Mutations in a minibinder against a DUF4864 domain-containing protein

The target was a DUF4864 domain-containing protein from Alphaproteobacteria.

Target sequence: MRYVIALLLAISLAPAGLRAQGSEIPDVIRDQISAFQADDFTAAFDHASPTIKRLFGTPERFGQMVQSGYPMVYRPADVQMLDLREMGAARIQRVMIRDAEGRLHFLDYQMIPSDAGWQIDGVQIVRDGQVGA

Starting binder sequence: SGFSMPLNIKGKDFDFSVEIKEGASEEEREKAKNELLADFFKKLAKEGLLDDLEEVKAAQRIIYNFFFPDDDEEEKREKLSEFLDAVEELLENQ

Folding the sequences together gives this model.
Amino acid sequence: MRYVIALLLAISLAPAGLRAQGSEIPDVIRDQISAFQADDFTAAFDHASPTIKRLFGTPERFGQMVQSGYPMVYRPADVQMLDLREMGAARIQRVMIRDAEGRLHFLDYQMIPSDAGWQIDGVQIVRDGQVGA
Amino acid sequence: SGFSMPLNIKGKDFDFSVEIKEGASEEEREKAKNELLADFFKKLAKEGLLDDLEEVKAAQRIIYNFFFPDDDEEEKREKLSEFLDAVEELLENQ
Repeated sequence: MRYVIALLLAISLAPAGLRAQGSEIPDVIRDQISAFQADDFTAAFDHASPTIKRLFGTPERFGQMVQSGYPMVYRPADVQMLDLREMGAARIQRVMIRDAEGRLHFLDYQMIPSDAGWQIDGVQIVRDGQVGA
Repeated sequence: SGFSMPLNIKGKDFDFSVEIKEGASEEEREKAKNELLADFFKKLAKEGLLDDLEEVKAAQRIIYNFFFPDDDEEEKREKLSEFLDAVEELLENQ
């Protein structure tokens, strides 16, 4: 009886601790968005994957891309984390963003693991009701 | 619509753009996608950069997502597959 209870408690705690690799995925995404809201493109860029860092080269180029292509990420009014899906070693975090004009956007954040924690490898806007012509 | 996207690919600077009219038809959007990817292919081929398939794949994904962020995942995968087939065919004919 006592060993079974202790084992169950250890199992429930150990799996959660063993899977942690720094900040949780929602925390990483919220931290990057907070950095954009502060116009701290260096901090926002630090959350990007090595591939994103290589291809943009500088926080300023990255920030310009986000401002022009993802204005709802640059200045959100509200951010809600939705479903998290697995894709091999990567994860897809769906995020709902309400923009400054009240419009809702659904985005899929492509997350990859690293020694420094989760990193953002891409963001896709999810079209609602635009399946097919 | 007149957005421009600079990238540095293996130490070389590139600039990409797409012109799509507001209210463009699905056919006009498809043509714009193909023209973007053809321009991307040509620019990288001229610089001899198509042999690094992982970097080319990563750059293609980023450029496509920037100009067509509202395409669904299936459309994006199909366009990537078509693009990589063209790259592989070019490399096999060298």

All structures and binding outcomes described here were computed predictions rather than measurements.

The first candidate, the M5->D variant of the binder, was predicted to bind less tightly than the starting design, which served as the reference until a candidate bettered it. Binder M5, in the first strand, had rested against target F56 and M65. With aspartate there, the binder could not be placed on the target with confidence. A short, charged side chain probably suited these nonpolar residues poorly, since burying a charge strips away its water.

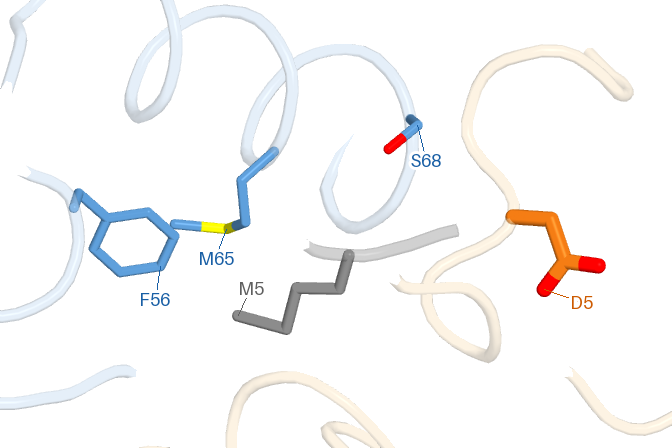
Binder M5->D is laid onto the earlier pose near target F56, M65 and S68, with the old side chain gray, the new one orange and target residues blue. Each close-up shows one of several predicted models, with close polar atoms joined by dashes; the text counts only contacts that most of the models share.

Next came L7->Y, and predicted affinity for the target worsened. Binder L7, two places along the same strand, had packed against target L55 and F56, whereas the tyrosine variant had no dependable bound structure. Tyrosine brought a bulky ring and a polar hydroxyl, either of which may have been hard to accommodate.

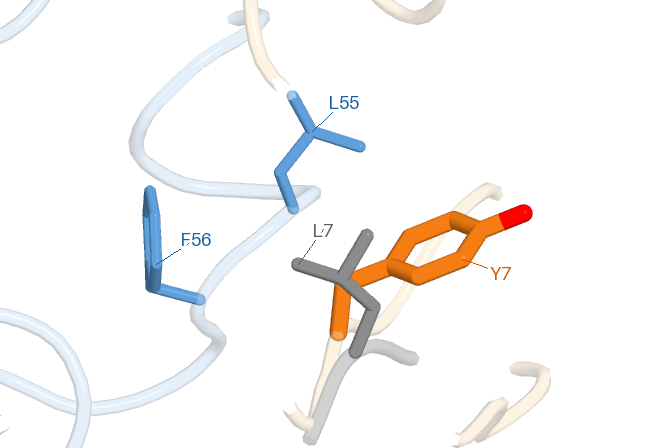
Binder L7->Y is shown with target L55 and F56.

P69->F weakened predicted binding. Binder P69 sat in the loop after the second helix and leaned on target I125. The variant's position was too uncertain to show what phenylalanine did. Proline restricts the backbone, so its loss may have loosened the loop, even though the replacement was nonpolar.

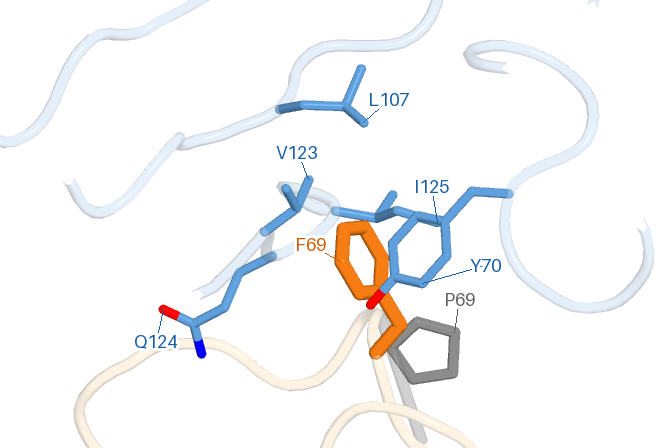
Binder P69->F is laid onto the earlier pose near target Y70, L107, V123, Q124 and I125.

Carrying E55->Q, the binder formed a weaker modelled interaction than the reference did. Binder E55, in the second helix, had made a salt bridge with target R54, and no reliable arrangement emerged with glutamine. Because glutamine is nearly the same size as glutamate but neutral, the result suggested that the negative charge itself mattered.

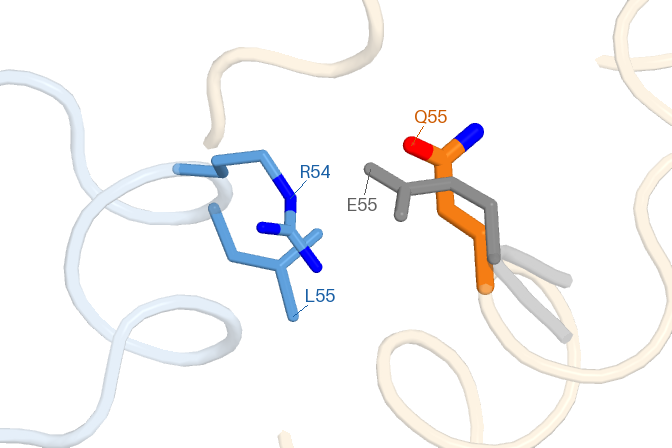
Binder E55->Q is shown with target R54 and L55.

A59->D + F66->Q pushed predicted binding downward. Both positions lay in the binder's second helix, where A59 had touched target L55 and F66 had covered target M65 and G69. How the variant would sit was unclear. Each mutation put a polar group at a nonpolar contact, a plausible cause, but their effects could not be separated.

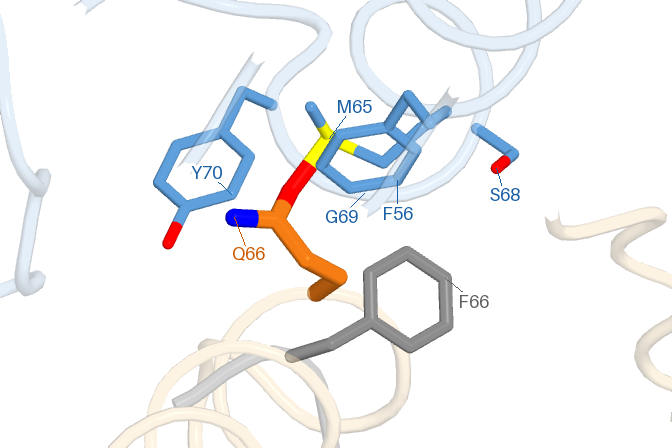
Binder F66->Q is shown with target F56, M65, S68, G69 and Y70.

In the prediction, E75->R appeared to leave the binder no better or worse at binding. Neither side chain at this third-helix position made lasting contact with the target, which may explain why reversing the charge mattered little. Binder E55 gained some packing against target R54, but the starting design remained the reference.

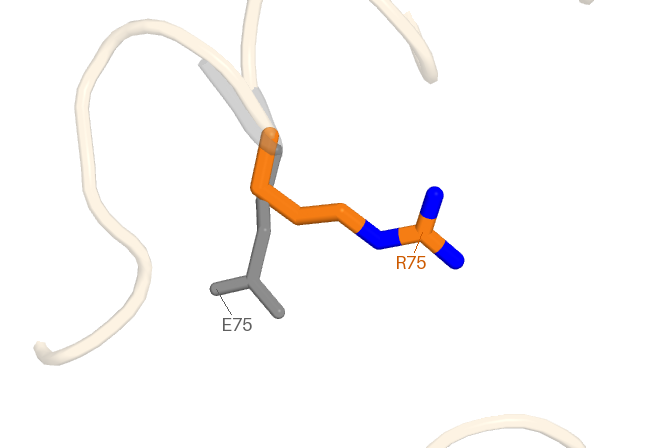
Binder E75->R is shown with the old binder laid onto the new pose and no target residue near enough to draw.

The M5->L variant was predicted to bind more tightly than the reference. Leucine met target F56 and M65, just as methionine had. It is similarly nonpolar but less flexible, and may have fitted the patch at a lower cost in freedom of movement. The gain came even though binder D70 lost its contact with target R127 and binder E73 its hydrogen bond to target Q124. This candidate became the reference.

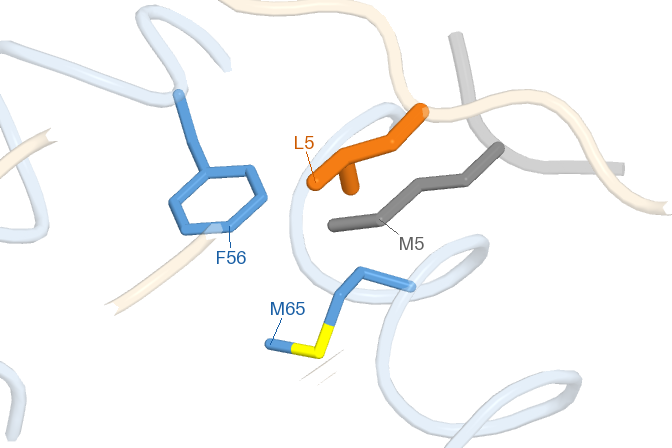
Binder M5->L is shown with target F56 and M65.

With D71->G + K76->M, computed affinity worsened. Binder D71, in a loop, had grazed target R127, and binder K76, in the third helix, had grazed target Q124 and I125. Neither replacement kept a steady contact. Elsewhere, binder N65 gained a hydrogen bond to target Q124 and binder F66 reached target S68, but binder L5 came away from target F56. That loss may have outweighed the gains, though neither mutation could be singled out.

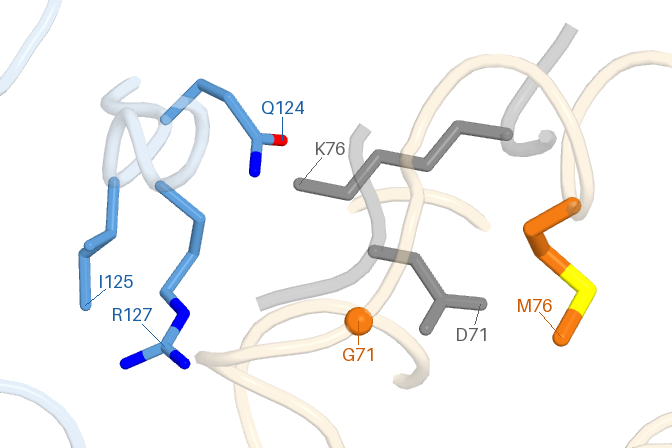
Binder D71->G + K76->M is shown with target Q124, I125 and R127.

L5->A greatly weakened predicted binding. Where binder L5 had spanned target F56 and M65, the alanine variant yielded no trustworthy complex. A lone methyl group was probably too short to fill that space, suggesting that this strand position needed size as well as nonpolar character.

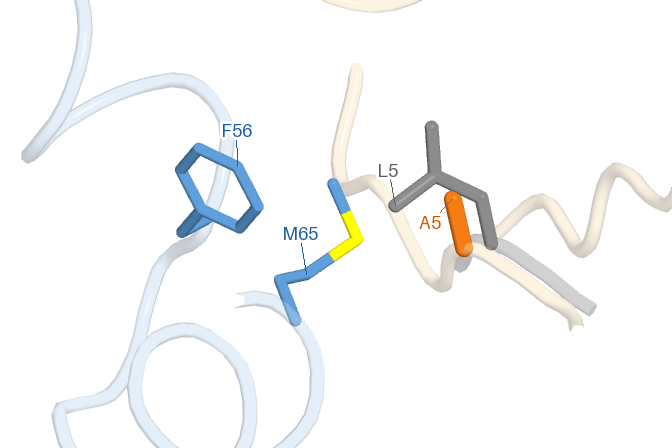
Binder L5->A is shown with target F56 and M65.

Carrying L5->I, the binder made a weaker predicted interaction than the reference. Isoleucine still packed against target F56 and M65, while binder F66 gained contact with target S68 and binder E73 regained its hydrogen bond to target Q124. The contacts therefore did not explain the decline. Isoleucine matches leucine in size but branches nearer the backbone, so shape may have made the difference.

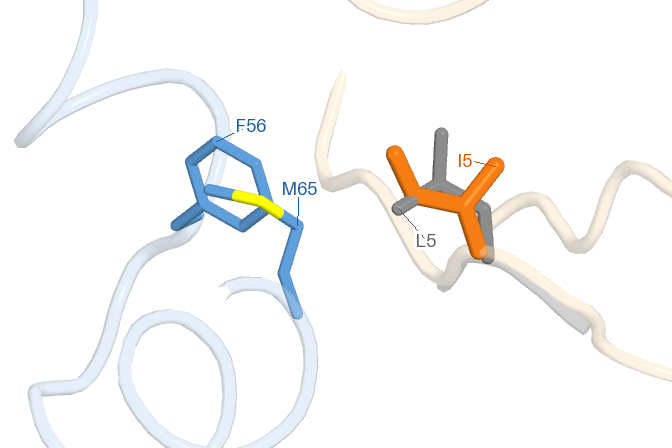
Binder L5->I is shown with target F56 and M65.

E54->L moved computed binding downward. This position in the binder's second helix had no consistent target partner before or after. New contacts appeared in the following loop: binder P69 formed a hydrogen bond between its backbone and that of target I125, binder D70 met target R127, and the backbone of binder D71 bonded to target Q124. These additions left the decline unexplained.

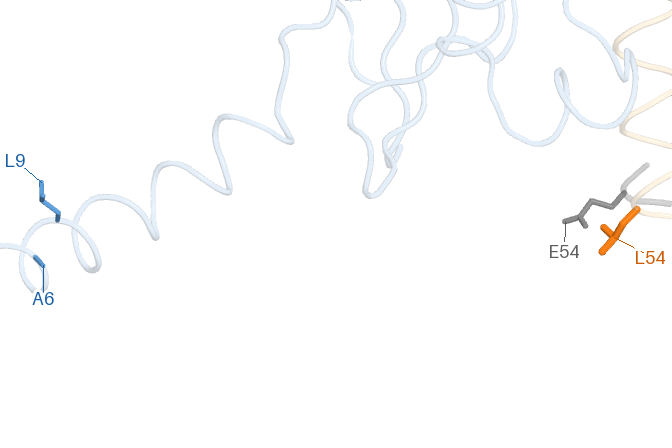
Binder E54->L is shown with target A6 and L9.

As modelled, F3->L appeared to leave the binder better at binding the target. In the loop before the binder's first strand, both phenylalanine and leucine lay against target S68, so the contacts offered no clear reason. Perhaps the smaller side chain settled more easily beside serine. The reference now carried F3->L + M5->L.

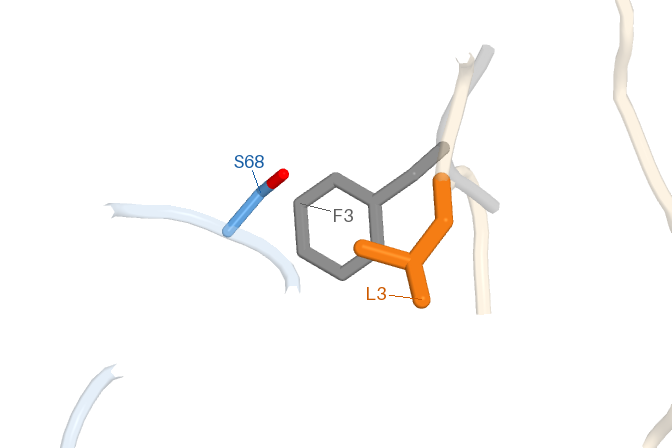
Binder F3->L is shown with target S68.

The L7->Y variant of this updated reference was predicted to bind far less tightly. Binder L7 had still been resting on target L55 and F56, and tyrosine again left the binder's placement in doubt. The leucines at binder positions 3 and 5 had apparently done nothing to make this site more accommodating.

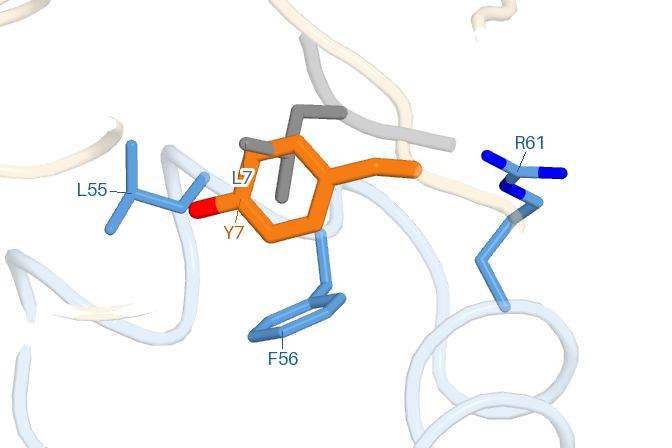
Binder L7->Y is shown with target L55, F56 and R61.

The next candidate carried E35->K + R61->I, and predicted affinity improved. Binder position 35, in the first helix, had no stable target contact with either residue. Binder R61, in the second helix, had originally formed hydrogen bonds to target Q110 and D121 and a salt bridge with the latter, but by now it only brushed target Q124. Isoleucine there held no contact. Meanwhile, binder F66 gained packing against target S68 and binder I62 lost it against target L55. The benefit may have been indirect and could not be assigned to either mutation. Both were carried into the new reference.

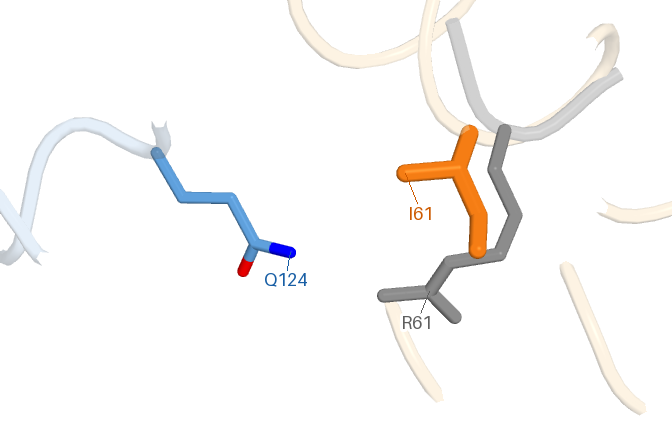
Binder R61->I is shown with target Q124.

G2->I + K76->F sharply weakened modelled binding. Binder position 2, in the opening loop, engaged the target steadily in neither form, and the faint touch of binder K76 on target I125 disappeared with phenylalanine. So small a change in contacts did not account for so large a drop. Both candidates that replaced K76 had fared worse, but each also carried another mutation.

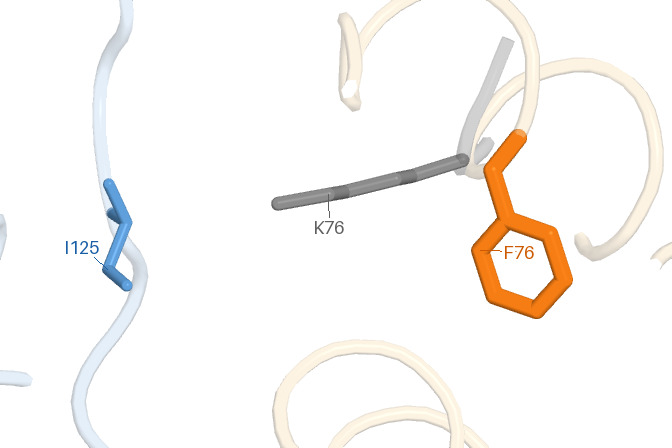
Binder K76->F is shown with target I125.

Carrying S1->N + L7->K, the binder formed a far weaker predicted interaction than the reference. Binder S1, at the tip of the chain, had lacked a regular partner, while binder L7 had lain on target L55 and F56. No convincing bound arrangement was found for the variant. Lysine's charge against that nonpolar pair seemed the likelier cause, although it was not tested alone.

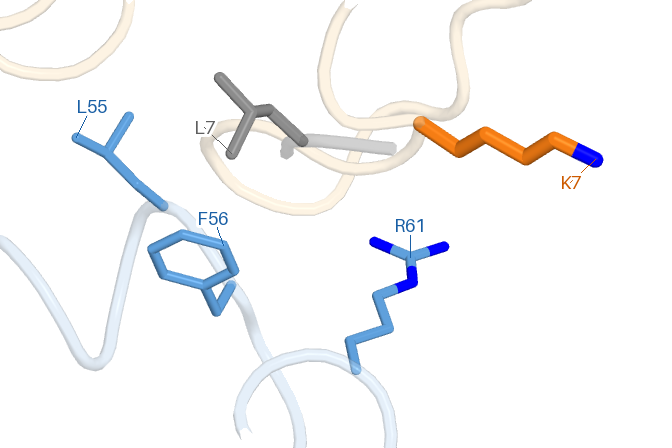
Binder L7->K is laid onto the earlier pose near target L55, F56 and R61.

F66->A drove predicted binding steeply downward. From the second helix, the ring of binder F66 had covered target M65, S68 and G69, and without it the binder could not be reliably positioned. Glycine's lack of a side chain lets a ring lie close to a helix, and alanine probably left that surface uncovered. Unlike the earlier paired mutation, this candidate isolated the importance of binder F66.

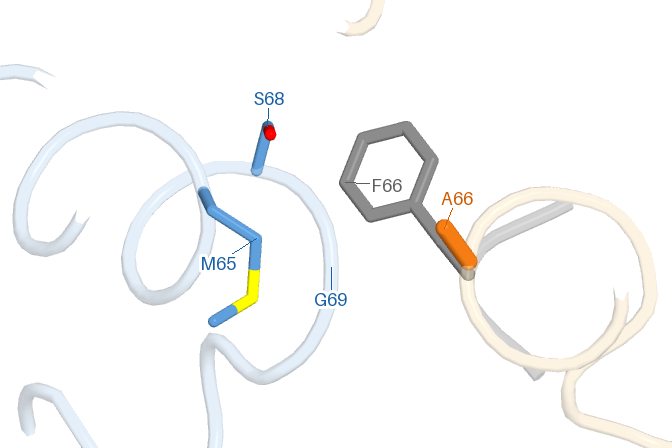
Binder F66->A is laid onto the earlier pose near target M65, S68 and G69.

In the model, P69->R appeared to leave the binder worse at binding. Binder P69 had only skimmed target I125 in this reference, whereas arginine packed against target G69 and I125 and formed a hydrogen bond to the backbone of target G69. Richer contact thus brought no advantage. As with phenylalanine at this position, the cost may have been the loss of proline's restraint on the loop.

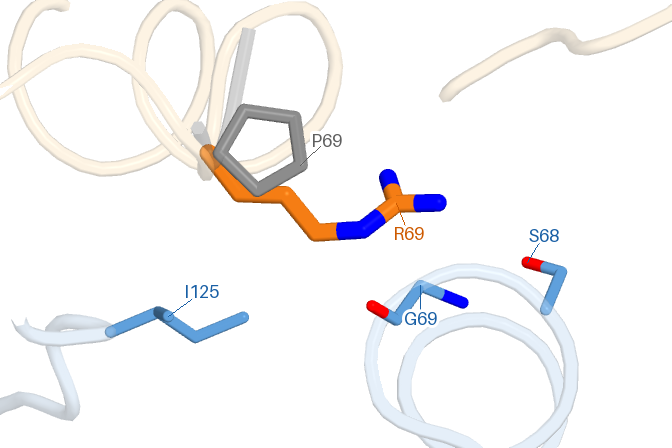
Binder P69->R is shown with target S68, G69 and I125.

The L7->F variant was predicted to bind much less tightly than the reference. The fit of binder L7 against target L55 and F56 gave way to an uncertain complex. Phenylalanine is nonpolar and lacks tyrosine's hydroxyl, so polarity alone could not explain the results here. Taken with tyrosine and lysine, it suggested a site with little room for anything longer than leucine.

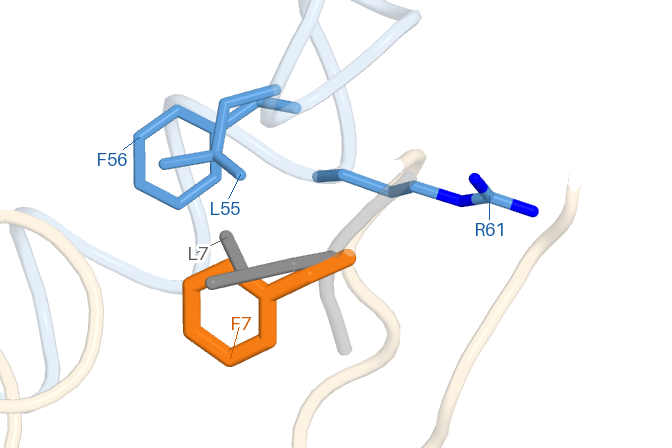
Binder L7->F is shown with target L55, F56 and R61.

The best design overall carried F3->L + M5->L + E35->K + R61->I and was predicted to bind far better than the starting design, with a confidently modelled interface.

Final binder sequence: SGLSLPLNIKGKDFDFSVEIKEGASEEEREKAKNKLLADFFKKLAKEGLLDDLEEVKAAQIIIYNFFFPDDDEEEKREKLSEFLDAVEELLENQ

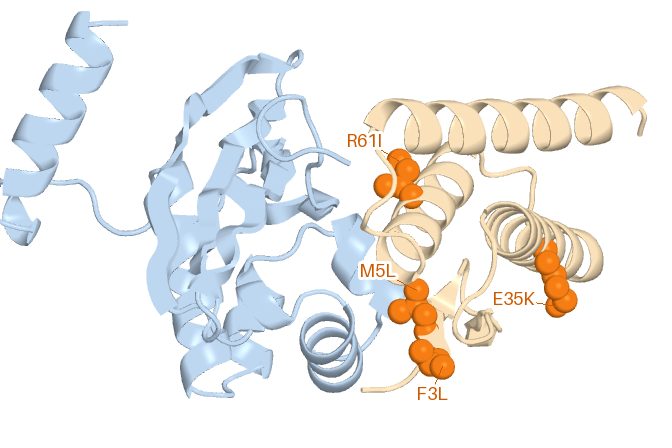
The whole final complex is shown with the target pale blue, the binder pale orange and the side chains that differ from the start as orange spheres.

For this target, the predictions favored closely fitted nonpolar side chains over its helical surface. Binder L5 lay on target F56 and M65, binder L7 on target L55 and F56, binder I62 on target I52 and F56, and binder F66 on target M65, S68 and G69. Leucine was the best residue tried at binder positions 5 and 7, and it was preferred to phenylalanine at position 3. Position 66 did best with its aromatic ring, while position 62 was never varied.

Around that core, the predictions favored a negative charge at binder position 55, opposite target R54, and proline at binder position 69. The final interface also included a backbone hydrogen bond between binder N8 and target L55, while target R61 formed a salt bridge with binder D13 and packed against binder P6, although no mutation tested these. The changes to avoid, by these predictions, were charged or polar groups on the nonpolar patch, alanine at binder positions 5 or 66, and aromatic rings at binder position 7. Extra contacts near target Q124, I125 and R127 were no guarantee of better predicted binding, which appeared to depend more on the fit around target F56 and M65.